# Fitting an antibody Fv to a DUF2141 protein

This site posed a mixed chemical problem. Its strands displayed greasy and aromatic side chains, such as I56, Y57, M61 and V72, close to polar N75 and acidic D77. A binder had to cover the first group without leaving the second short of hydrogen-bond partners.

The target was a DUF2141 domain-containing protein from Alphaproteobacteria: MKIRVITLTILFLLSIRDLHAGKIKIMITNIQEEKGTIHYGVYNSAENFPKEKGKIYGGYMNVSEVIKNGLVISNLDEAYYAVAVYHDKNLNNQFDSFFSIPTESYGFSKNAPVFLGPPKFEDASFFVGESEEVELKIELR

The starting Fv was: VH: EVQLVQSGAEVKKPGESLRISCKGSGYDFTLRRISWVRQMPGKGLEWMGRINPKSSGKNYSPSFQGHVTLSADKSISTAYLQWSSLKASDTAIYYCARSARGFPSYFDSWGQGTLVTVSS VL: DIQMTQSPSSLSASVGDRVTITCRASQSVHQDLNWYQQKPGKAPKLLIYAASTLASGVPSRFSGRLSGTDFTLTISSLQPEDFATYYCQQGFDDVFTFGQGTKVEIK

All structures and sequence effects here were computed from modelled interfaces, not measured. Numbering is sequential along each chain. Binder residues are marked VH or VL, and unmarked residues belong to the target.

## 1. VL G91K

Lysine at this CDR-L3 position was predicted to diminish binding sharply. The glycine had hydrogen-bonded to N75 through its backbone, whereas the variant could not be placed reliably on the target. A long, charged side chain probably had no room so close to N75.

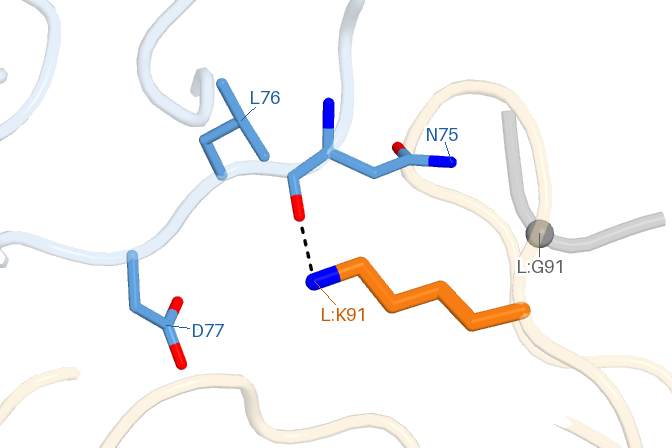
VL G91K beside N75, L76 and D77, with the old side chain gray, the new one orange and target residues blue. In every panel, a dashed line is a polar contact in that particular model; the text counts only contacts that most of the models share.

## 2. VH N52H

Predicted binding diminished with VH N52H in CDR-H2. Asparagine had hydrogen-bonded to E130, while histidine rested against H20 instead. That ring contact was apparently poor compensation for an amide suited to the carboxylate, so the starting design remained the current lead.

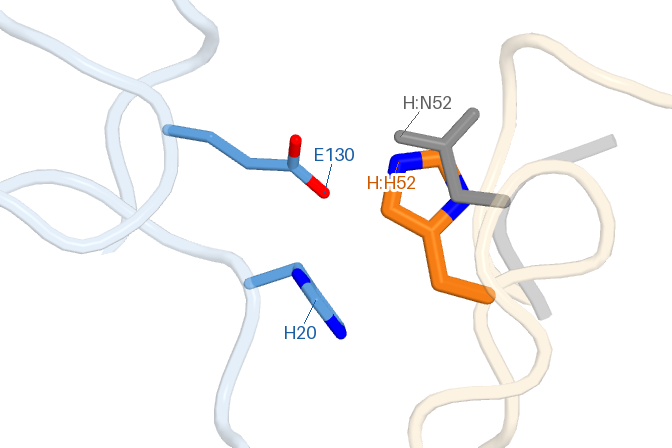
VH N52H with target residues H20 and E130.

## 3. VH G102F

This CDR-H3 edit was predicted to boost binding and became the current lead. Glycine had offered only backbone hydrogen bonds, to D77 and Y81. Phenylalanine kept those to D77 and laid its ring against N44, I56, A79 and Y81, although the Y81 hydrogen bond dropped out. Neighbouring VH F103 also reached V42. The likely benefit was covering a partly hydrophobic patch while preserving the backbone pairing.

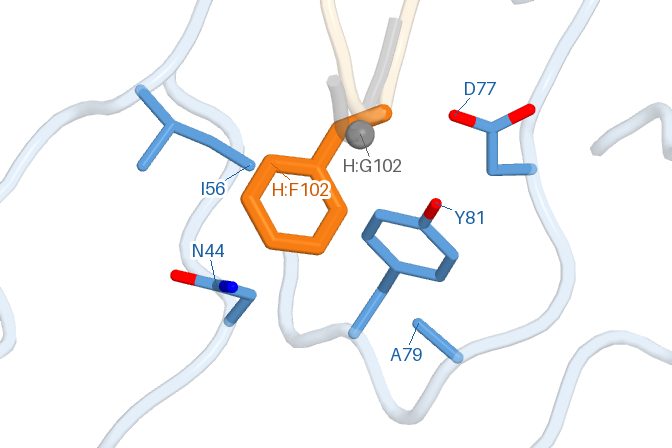
VH G102F among N44, I56, D77, A79 and Y81.

## 4. VH R33L

A large drop in predicted binding followed VH R33L in CDR-H1. Arginine had formed a salt bridge with D77 and a hydrogen bond to the H20 backbone. Leucine can supply neither, and no dependable binding arrangement emerged, suggesting that the arginine was an anchor.

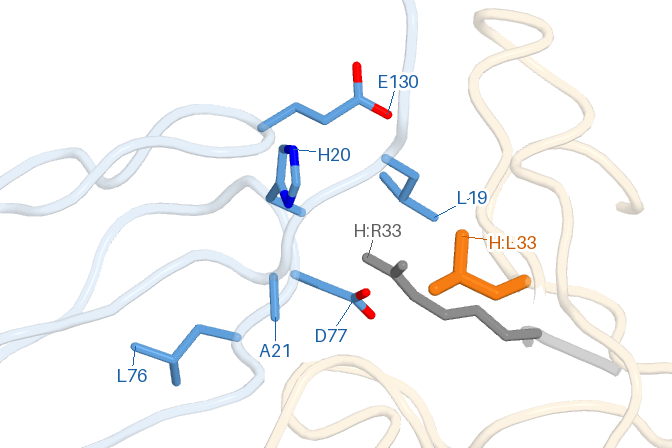
VH R33L near H20, D77 and E130.

## 5. VH P104W

Tryptophan here in CDR-H3 left predicted binding about the same. Proline had sat against N75, L76 and D77. Tryptophan touched H20, A21 and N75, paired backbones with N75 and hydrogen-bonded to D77. However, VH R33 lost its hydrogen bond to H20, and VH R50 lost its bond to N75. Gains and losses may have cancelled, and proline stayed.

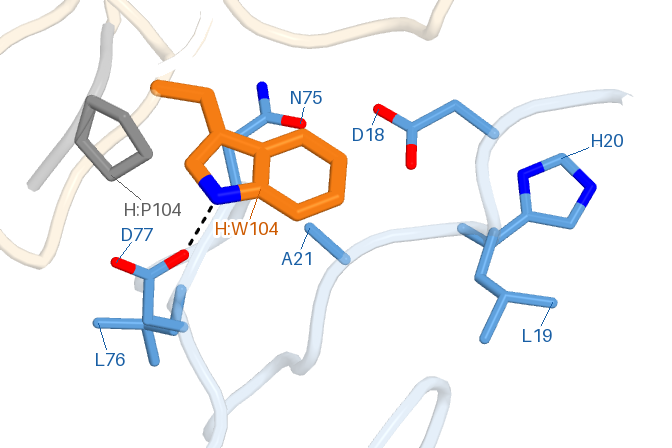
VH P104W near H20, A21, N75, L76 and D77.

## 6. VL H30I

The edit VL H30I in CDR-L1 made no appreciable difference to predicted binding and was not kept. Histidine had lain against M61 and V72, while isoleucine only grazed Y40 and V72. VL Q31 gained contact with G59, but VL A50 lost Y57 and VL F92 lost V72. Extra hydrophobicity alone seemed to offer little.

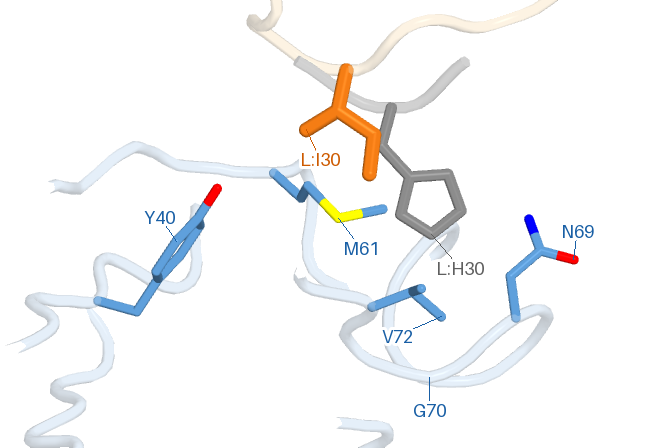
VL H30I with Y40, M61 and V72.

## 7. VL G91P

Proline was predicted to diminish binding, even though the backbone hydrogen bond to N75 survived. The losses appeared elsewhere: VH P104 separated from L76 and D77, and VL L66 from Y60. Together with step 1, this suggested a cramped position where added side-chain atoms disturb the fit.

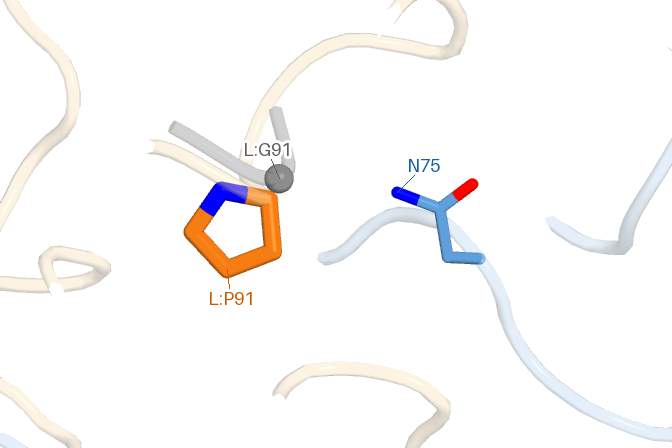
VL G91P beside N75.

## 8. VL H30F

A boost in predicted binding came with VL H30F, which joined the current lead. Phenylalanine retained histidine's contacts with M61 and V72 and extended to N69 and L71. Since isoleucine had not helped, the advantage probably came from a broad, flat, nonpolar ring spanning this patch.

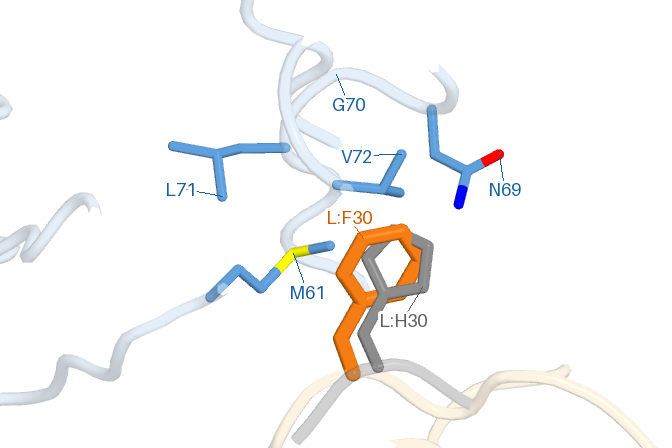
VL H30F against M61, N69, L71 and V72.

## 9. VH S55Y, VH P104S, VL F30R and VL D32F

Together, these edits were predicted to diminish binding severely, and all were dropped. Beforehand, VH S55 had brushed E130, VH P104 had covered N75 through D77, VL F30 had occupied the patch around M61, and VL D32 had hydrogen-bonded to Y57. The variant had no trustworthy placement. Putting a charge on the greasy patch or removing the Y57 hydrogen-bond partner could have hurt, but no single edit could be blamed.

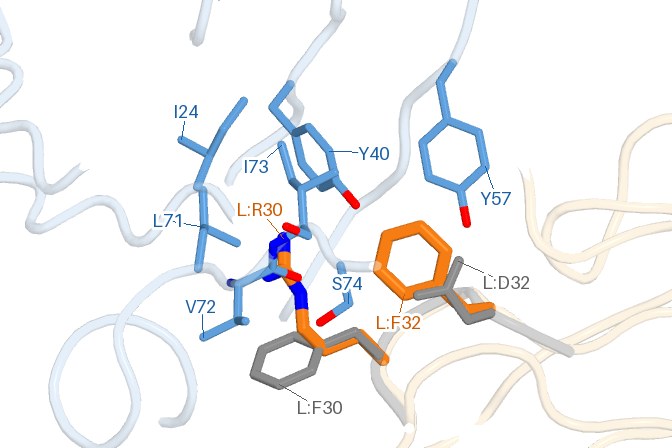
VL F30R and VL D32F laid onto the earlier design's pose, near Y40, Y57, L71, V72 and S74.

## 10. VL Q31N

Shortening this CDR-L1 amide was predicted to boost binding, and the edit was carried forward. Glutamine had hydrogen-bonded to Y40, Y57 and the Y60 backbone while touching G59. Asparagine kept the Y40 bond, nestled against that tyrosine and bonded to the G58 backbone.

Elsewhere, VH Y106 met Y57 and VL L66 gained a backbone hydrogen bond to Y60, while VL D32 lost its bond to Y57. The shorter side chain may have let the surrounding loops settle more favorably.

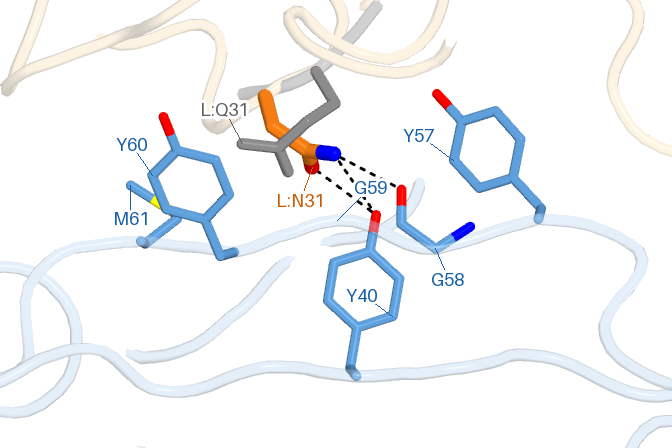
VL Q31N beside Y40 and the stretch from Y57 to M61.

## 11. VH F102W, VH F103V, VL D32Q and VL T53S

Predicted binding was boosted by this combination, which became the current lead. VH W102 kept contact with N44, I56 and A79 and the backbone bonds to D77 and Y81, but no longer leaned on Y81. VH V103 retained Y57 and L76 while giving up V42, I56, I73 and Y81.

Where VL D32 had only skimmed Y57 and S74, the longer, neutral glutamine fitted against Y57, I73 and S74 and hydrogen-bonded to the S74 backbone. VL position 53 made no lasting contact either way. VH S55 also gained a bond to E130, and VL L66 lost its bond to Y60. Glutamine may have filled space vacated by VH F103, but individual contributions were not separated.

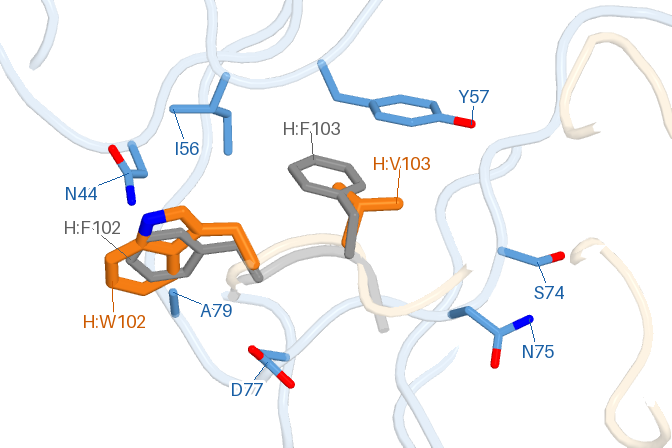
VH F102W and VH F103V near N44, I56, Y57, D77 and A79.

## 12. VH S55V

With valine at this CDR-H2 position, predicted binding was essentially unchanged. Serine's hydrogen bond to E130 disappeared, and valine found no consistent partner. That bond had come and gone in earlier models and probably contributed little. Serine was retained.

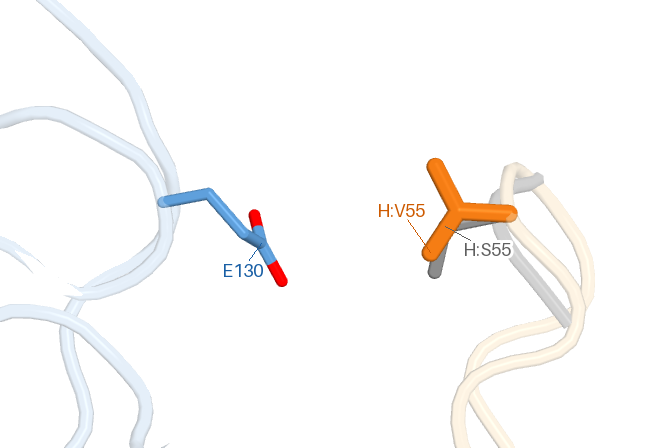
VH S55V near E130.

## 13. VL Y49L

This framework edit neither boosted nor diminished predicted binding noticeably, so tyrosine stayed. Both side chains touched Y57, suggesting that the contact did not require an aromatic ring. The loss of contacts from VH S55 to E130 and from VH N59 to H20 had no evident cost.

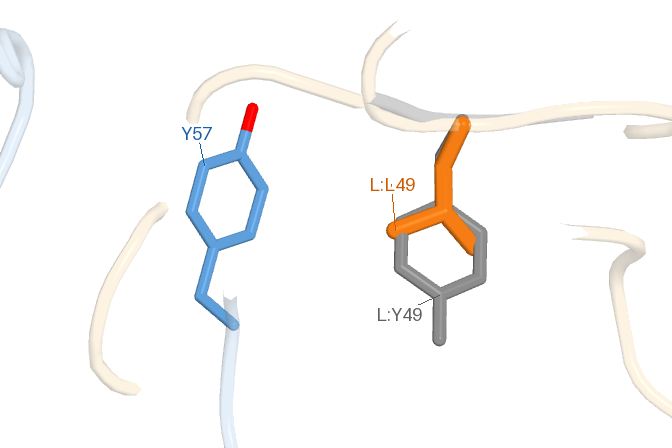
VL Y49L beside Y57.

## 14. VL Q32V

Binding was predicted to diminish greatly with VL Q32V, and glutamine was kept. Valine lost the S74 backbone bond and the I73 contact, hardly reaching Y57 or S74. Hydrogen bonds from VH R33 to H20, VH R50 to N75 and VH S55 to E130 also vanished. Aspartate had made similarly sparse contacts in earlier leads, so short reach was probably not the whole explanation. A branched, nonpolar side chain may have fitted poorly beside the target's polar groups.

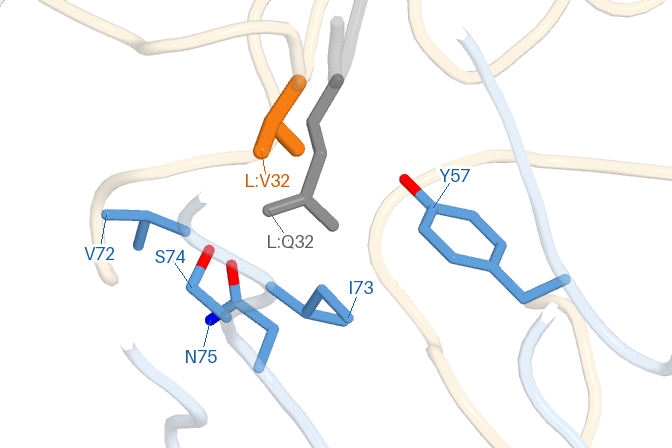
VL Q32V near Y57, I73 and S74.

## What this target wants from a binder

The best design came from step 11 and was predicted to bind far better than the start, with a confidently modelled interface. It carried VH G102W and F103V, plus VL H30F, Q31N, D32Q and T53S.

Its sequence was: VH: EVQLVQSGAEVKKPGESLRISCKGSGYDFTLRRISWVRQMPGKGLEWMGRINPKSSGKNYSPSFQGHVTLSADKSISTAYLQWSSLKASDTAIYYCARSARWVPSYFDSWGQGTLVTVSS VL: DIQMTQSPSSLSASVGDRVTITCRASQSVFNQLNWYQQKPGKAPKLLIYAASSLASGVPSRFSGRLSGTDFTLTISSLQPEDFATYYCQQGFDDVFTFGQGTKVEIK

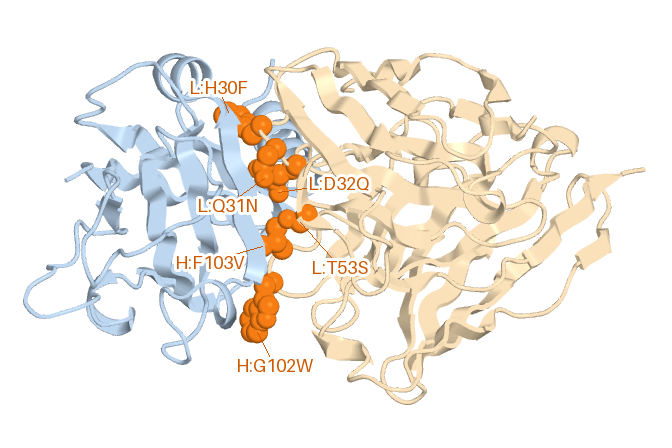
The final complex, with the target pale blue, the binder pale orange and side chains that differ from the start shown as orange spheres.

The predictions favored a polar centre, with VH R33 paired to D77, the VH 102 backbone bonded to D77, and glycine at VL 91 beside N75. Around it, they favored large aromatics at VH 102, over I56 and A79, and at VL 30, over M61, L71 and V72. Amides suited CDR-L1, with VL N31 reaching Y40 and G58 and VL Q32 reaching the S74 backbone. Asparagine was also preferred to histidine at VH 52.

VH 55, VH 104 and VL 49 each tolerated a substitution without predicted gain. The predictions argued most strongly against crowding VL 91, removing the charge at VH 33, or putting valine in place of VL Q32.